Designing a minibinder for a Methylosinus DUF3168 protein

The target is a DUF3168 domain-containing protein from Methylosinus.

Target sequence: MSPFEALRNAIIAALQGNADIAAIVEAKIYDEIPRDARGDPSDAIAPYIYLGVLEWRRAEIGCHRSYDVSLAIHAVSTGFGRADIWRLHDAIVPALDLAELTLAGGHAATPLRCTAGGDTPALAAPKEVTVLLQTLLSDANP

Starting binder sequence: SSDFSDKDVEKLAAYLMEQYGDGEKQYERLFRIALKWFERVLGGKLDEADFRRRFDAAFRRLRAQ

The predicted pose of the binder on its target:
């Protein structure tokens, strides 16, 4: 399993294991934005969380092949106003900030850092909030 | 069988100090992160006392800059 896939899977598991998040989105945490039969984002299942873009840069630190990785976490709600997405944000950040993940395949990640967050411009429903994560990721089997 | 140098330790210490804080009160947190990271990456346990001496040297040198 690639270290990047292992990282995404561990983040999903960490979100799934958090009771405050489960109270809001239940098990609706996805690797990509859920879509309906028409190909549109699935408003009917909101609120939900999905993982966004993972970007990596080669890191010249540590003793093995390592990557400075950023990843976006998105939370979506169809409720009126922005209160629902910020409530989700406030559950996500404590669940992930400084979280120590165990990755499949023996890969390593430093404790996650929640480095930035923000909601989207109010152009359309549903509303969305984003939390950006950073970590140093090492490939155990390069 | 150590596959890492004191330079590797120093590079990781510098990264951790930048990302998680570089004060004296952060030392033990950074040490534990570094120890766990190297153990995970190398696939085995390290001699904790030996690694502490190496990490401490790197941490102190970096703070002195």
């Amino acid at each position: 399993m690639s270290p990047f896939e292992a990282l995404r899977n561990a983040i999903i598991a960490a979100l799934q294991g958090n009771a405050d998040i489960a109270a809001i989105v239940e098990a609706k945490i996805y690797d990509e934005i859920p879509r309906d039969a028409r190909g549109d984002p699935s408003d009917a299942i909101a609120p939900y969380i999905y993982l966004g873009v993972l970007e990596w840069r080669r890191a010249e630190i540590g003793c093995h092949r390592s990557y400075d990785v950023s990843l976006a976490i998105h939370a979506v709600s169809t409720g009126f106003g922005r209160a629902d997405i910020w409530r989700l944000h406030d559950a996500i950040v404590p669940a992930l900030d400084l979280a120590e993940l165990t990755l499949a395949g023996g890969h390593a990640a430093t404790p996650l850092r929640c480095t930035a967050g923000g909601d989207t411009p109010a152009l359309a429903a549903p509303k969305e909030v984003t939390v950006l994560l950073q970590t140093l990721l090492s490939d155990a089997n390069p | 069988s150590s596959d890492f140098s004191d330079k590797d330790v120093e590079k990781l210490a510098a990264y951790l100090m930048e990302q998680y804080g570089d004060g004296e009160k952060q030392y033990e947190r950074l040490f534990r992160i570094a120890l766990k990271w190297f153990e995970r990456v190398l696939g085995g346990k390290l001699d904790e006392a030996d690694f502490r001496r190496r990490f401490d040297a790197a941490f102190r040198r970096l703070r002195a800059q």

Every structure and binding effect here is a computer prediction, not a measurement.

Q: The starting binder is the first template. Its Tyr20 packs against target Leu98, Pro111 and Arg113, and hydrogen-bonds to target Thr110 and the Pro111 backbone. Does Tyr20 to Val strengthen, weaken or preserve binding?

A: It greatly weakens it, by this estimate, and no reliable complex emerges. Valine probably lacks the reach and the hydroxyl to hold this arrangement.

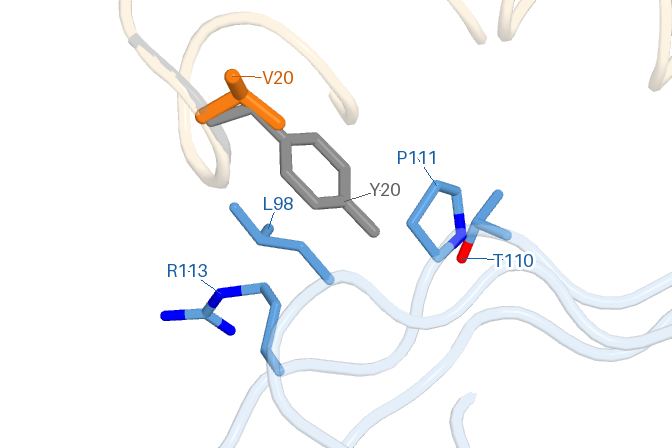
Tyr20 to Val overlaid on the template's pose near target Leu98, Thr110, Pro111 and Arg113, with the old side chain gray, the new one orange and target residues blue. In every panel, a dashed line is a polar contact in that particular model; the text goes by what most predictions agree on, which may be fewer bonds.

Q: Binder Arg29 only grazes target Leu98. Is Arg29 to Val an upgrade?

A: No, it is a predicted sideways move, and the template stays. Val29 finds no lasting partner, suggesting that the arginine contributes little here.

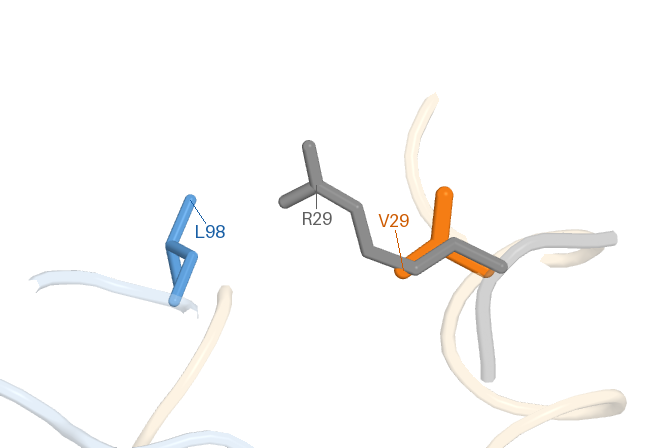
Arg29 to Val beside target Leu98.

Q: Binder Gln19 packs and hydrogen-bonds with target Arg113, Ile33 rests on target Pro111, and Lys36 forms a salt bridge with target Glu100. Is a variant with Gln19 to Pro, Ile33 to Ala and Lys36 to Gln worse than the template?

A: Yes, it is predicted to be far worse, with no dependable placement. A proline-distorted helix, reduced packing and a lost charge pair could each contribute.

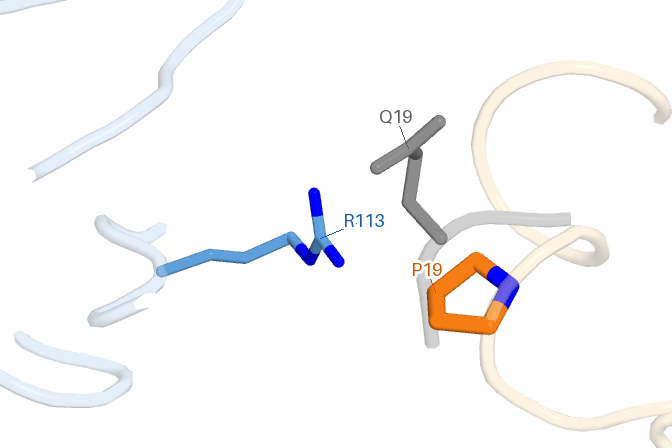
Gln19 to Pro overlaid on the template's pose beside target Arg113.

Q: Binder Leu12 brushes target Leu136, Tyr15 packs against target Ile61 and Leu136, and Arg40 meets target Ala108. Could Leu12 to Tyr, Tyr15 to Asn and Arg40 to Val weaken the interaction?

A: Yes, the prediction is much weaker binding, with an uncertain pose. Losing the ring at 15 is a plausible cause, but it is not isolated.

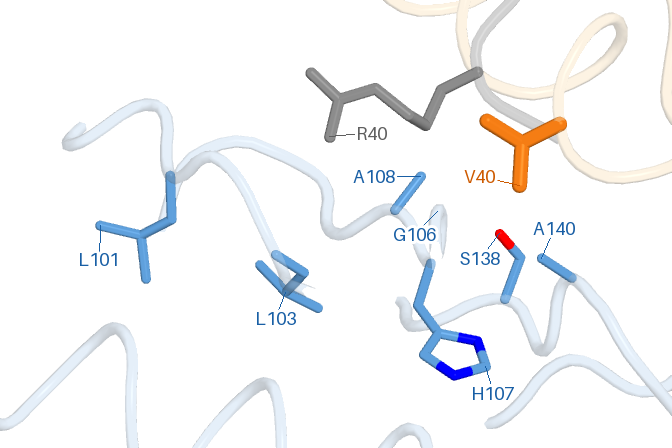
Arg40 to Val near target Gly106, His107, Ala108 and Ser138.

Q: Binder Tyr20 holds the target patch around Pro111, Phe38 touches target Cys63, and Arg40 meets target Ala108. True or false: a variant with Tyr20 to Val, Phe38 to Leu and Arg40 to Asn binds about as well as the template?

A: True, as modelled, and the template stays. The binder shifts. Val20 packs on target Pro111, Leu38 has no stable contact, and Asn40 hydrogen-bonds to target Arg65, Gly106 and Ser138. Binder Arg29 gains a salt bridge to target Glu100. This new arrangement may compensate for the missing tyrosine.

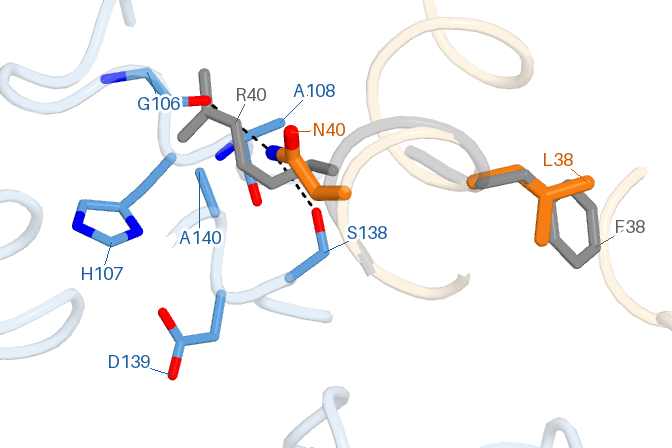
Arg40 to Asn and Phe38 to Leu near target Gly106, Ala108 and Ser138, with the old binder overlaid on the new pose.

Q: Binder Tyr15 lies against target Ile61 and Leu136. Is Tyr15 to Ser bad news for binding?

A: Yes, predicted binding is weaker. Ser15 only skims target Ile61, Asp68 and Leu136. A hydroxyl without the ring seems too small to cover this largely nonpolar surface.

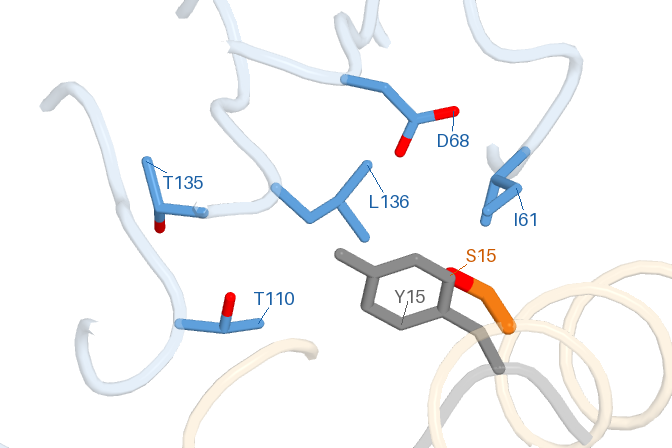
Tyr15 to Ser near target Ile61, Asp68 and Leu136.

Q: Binder Tyr20 both packs and hydrogen-bonds around target Pro111. What is the best estimate for Tyr20 to Ala: stronger, weaker or unchanged binding?

A: Much weaker, by this estimate, with no convincing complex. As with valine alone, the likely problem is a lost anchor with nothing to compensate.

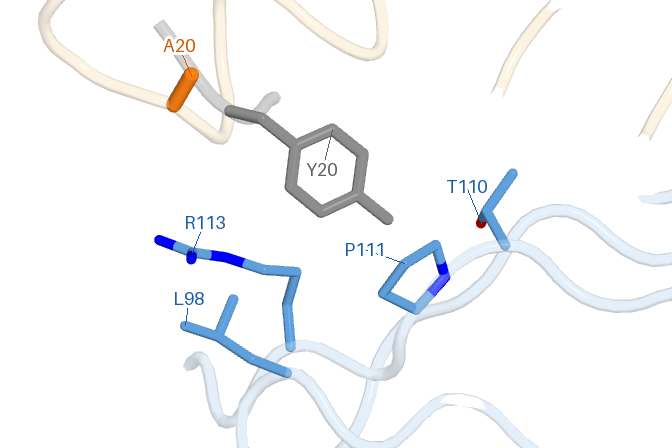
Tyr20 to Ala near target Leu98, Thr110, Pro111 and Arg113.

Q: Binder Ile33, in the second helix, packs against target Pro111. Is Ile33 to Pro an upgrade?

A: No, it is a large predicted downgrade, and the pose is unresolved. Proline cannot donate a backbone hydrogen bond, so it probably disturbs the helix.

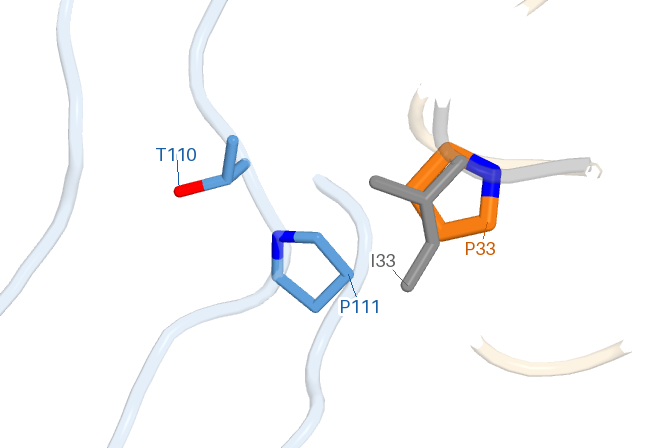
Ile33 to Pro beside target Thr110 and Pro111.

Q: Binder Asp3 grazes target Cys63, Lys11 meets target Ile61, and Tyr15 covers target Ile61 and Leu136. Is a variant with Asp3 to Met, Lys11 to Tyr and Tyr15 to Gln worse than the template?

A: Yes, far worse in the prediction, with no trustworthy placement. This fits a need for the ring at 15, though the other substitutions may also matter.

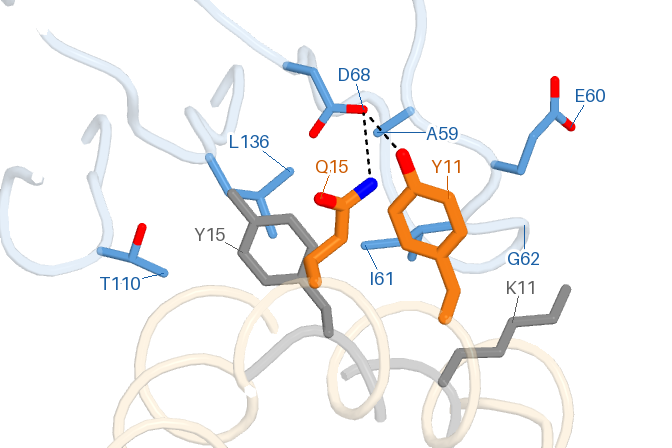
Lys11 to Tyr and Tyr15 to Gln near target Glu60, Ile61, Asp68 and Leu136.

Q: Binder Ile33 touches target Pro111, Lys36 pairs with target Glu100, and Trp37 spans target Ser66, Ala108, Thr110, Leu136 and Ser138. Could Ile33 to Leu, Lys36 to Ile and Trp37 to Arg weaken binding?

A: Yes, a severe weakening is expected, and no clear pose forms. The salt bridge becomes impossible and a flexible charge replaces a broad ring; either could be costly.

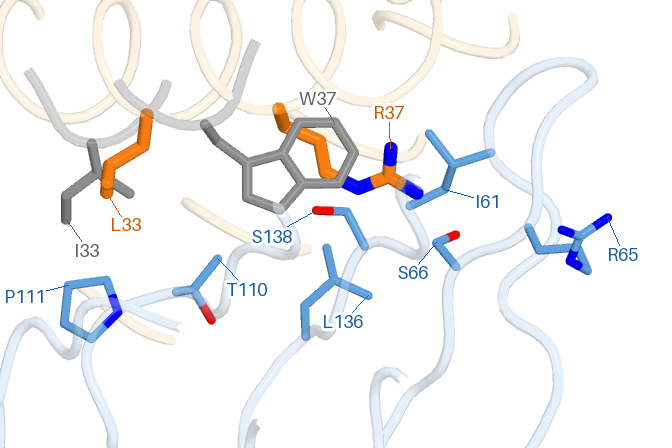
Trp37 to Arg and Ile33 to Leu near target Ser66, Thr110, Pro111 and Leu136.

Q: Binder Gln19 packs on target Arg113 and hydrogen-bonds to it through both backbone and side chain. True or false: the Gln19 to Asn variant and the template bind about equally?

A: False; the variant is predicted to bind better and becomes the template. Asn19 keeps the same contacts, while binder Tyr15 gains a hydrogen bond to the target Leu136 backbone and Tyr20 adds packing on target Thr110. The shorter side chain may let both tyrosines settle closer.

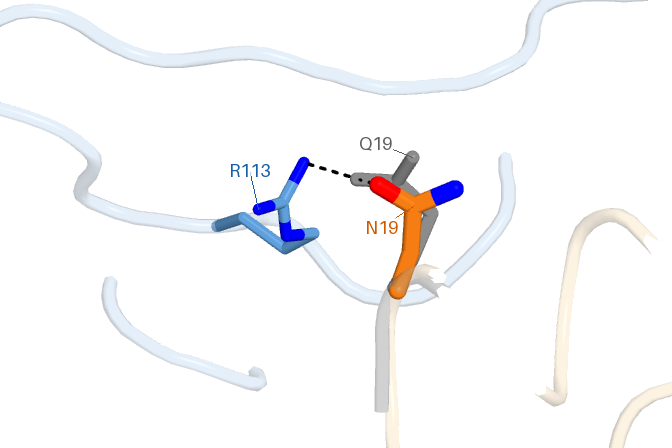
Gln19 to Asn beside target Arg113.

Q: Binder Tyr15 and Tyr20 pack and hydrogen-bond around target Leu136 and Pro111 respectively, and Arg40 touches target Ala108. Is combining Tyr15 to Phe, Tyr20 to Phe and Arg40 to Lys bad news?

A: Yes, very bad news for predicted binding. Phe15 retains only target Leu136 and Phe20 only target Leu98 and Arg113, with neither making hydrogen bonds. Lys40 adds one to the target Leu101 backbone. The hydroxyls probably matter, although neither is tested alone.

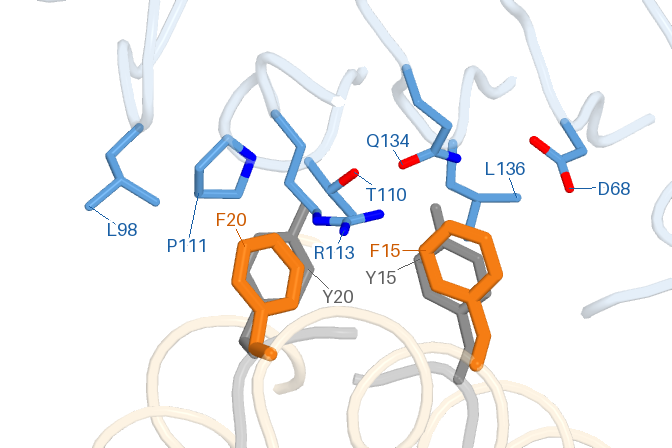
Tyr15 to Phe and Tyr20 to Phe near target Thr110, Pro111, Arg113 and Leu136.

Q: Binder Tyr15 contacts target Ile61 and Leu136, Asn19 holds target Arg113, and Leu42 brushes target Cys63 and His64. Do Tyr15 to Pro, Asn19 to His and Leu42 to Phe strengthen, weaken or preserve binding?

A: They weaken it sharply, by this estimate. The binder moves: Pro15 meets target Arg113, His19 hydrogen-bonds to target Asp97 instead, and Phe42 packs on target His64. Replacing a helical tyrosine with proline is a likely contributor.

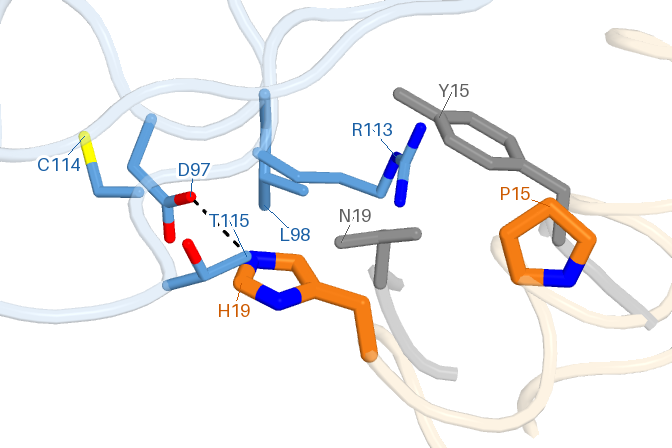
Asn19 to His and Tyr15 to Pro near target Asp97, Arg113 and Cys114, with the old binder overlaid on the new pose.

Q: Binder Asp3 skims target Cys63, Ile33 rests on target Pro111, and Trp37 covers target Ala108 to Thr110 and Leu136 to Ser138. Is a variant with Asp3 to Leu, Ile33 to Leu and Trp37 to Tyr an upgrade?

A: No, it is a steep computed downgrade. Both leucines keep the old contacts, while Tyr37 gives up target Ala109 and Leu137 but hydrogen-bonds to target Ser66. These modest differences do not explain the size of the drop.

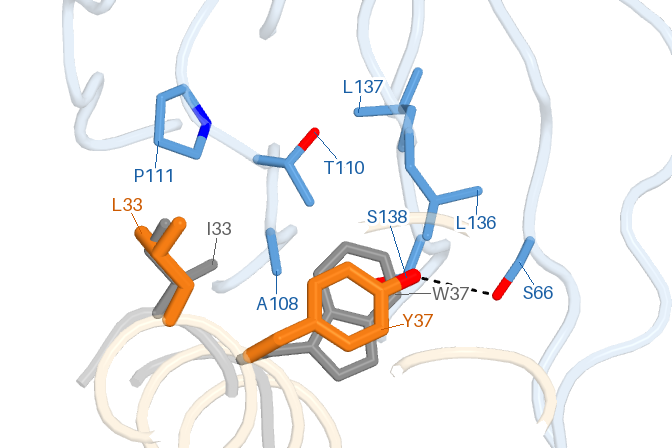
Trp37 to Tyr and Ile33 to Leu near target Ser66, Thr110, Pro111 and Leu136.

Q: Binder Asn19 hydrogen-bonds to target Arg113, Trp37 covers the surface around target Thr110 and Leu136, and Phe38 touches target Cys63. Is a variant with Asn19 to Leu, Trp37 to His and Phe38 to Leu worse than the template?

A: No, it is predicted to be better and becomes the template. Leu19 keeps the backbone hydrogen bond and packs against target Arg113 and Gln134. His37 preserves most of the packing and hydrogen-bonds to target Ser138, while Leu38 makes no persistent contact. Nonpolar packing at 19 and a compact polar ring at 37 may both help, but the credit cannot be divided.

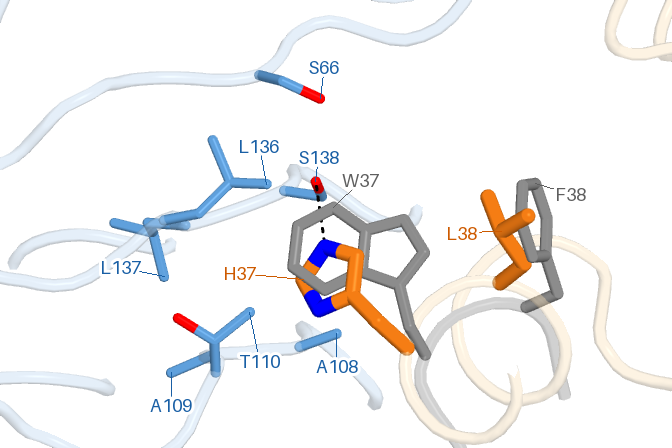
Trp37 to His and Phe38 to Leu near target Ala108, Thr110, Leu136 and Ser138.

Q: Binder Arg40 packs against target Ala108. Could Arg40 to Thr weaken the interaction?

A: Unlikely; predicted binding stays similar, and the template stands. Thr40 makes the same contact, so neither length nor charge seems necessary here.

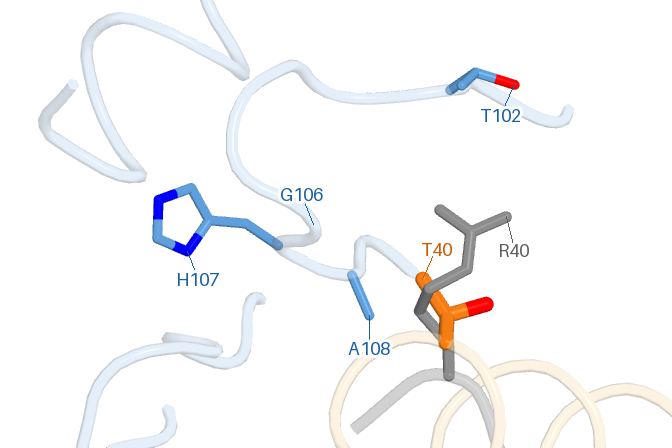
Arg40 to Thr near target Gly106, His107 and Ala108.

The best design carries Gln19 to Leu (by way of Asn), Trp37 to His and Phe38 to Leu. It is predicted to bind far better than the starting binder, with a confidently modelled interface.

Final binder sequence: SSDFSDKDVEKLAAYLMELYGDGEKQYERLFRIALKHLERVLGGKLDEADFRRRFDAAFRRLRAQ

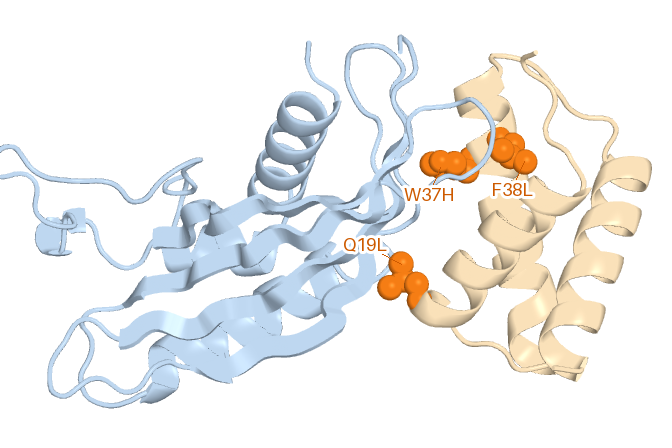
The final complex, with the target pale blue, the binder pale orange and side chains that differ from the start as orange spheres.

For this target, the predictions favor two tyrosines on the binder's first helix, each supplying packing and hydrogen bonds: Tyr15 against target Asp68 and Leu136, and Tyr20 against target Leu98, Thr110, Pro111 and Arg113. Position 19 suits leucine or asparagine, with its backbone bonded to target Arg113. Earlier in the chain, binder Phe4, Asp8, Lys11 and Leu12 hold the target loop from Glu60 to His64.

On the second helix, the favored design has nonpolar Ile33 on target Pro111, positive Lys36 opposite target Glu100, and the polar ring of His37 reaching target Ser138. Binder positions 29, 38 and 40 appear more forgiving. The predictions argue against helical prolines and against shrinking either tyrosine, although Val20 is tolerated once, with other substitutions and a shifted pose. Removing both tyrosine hydroxyls, or placing arginine or tyrosine at 37, also looks risky, though that evidence comes only from combined substitutions.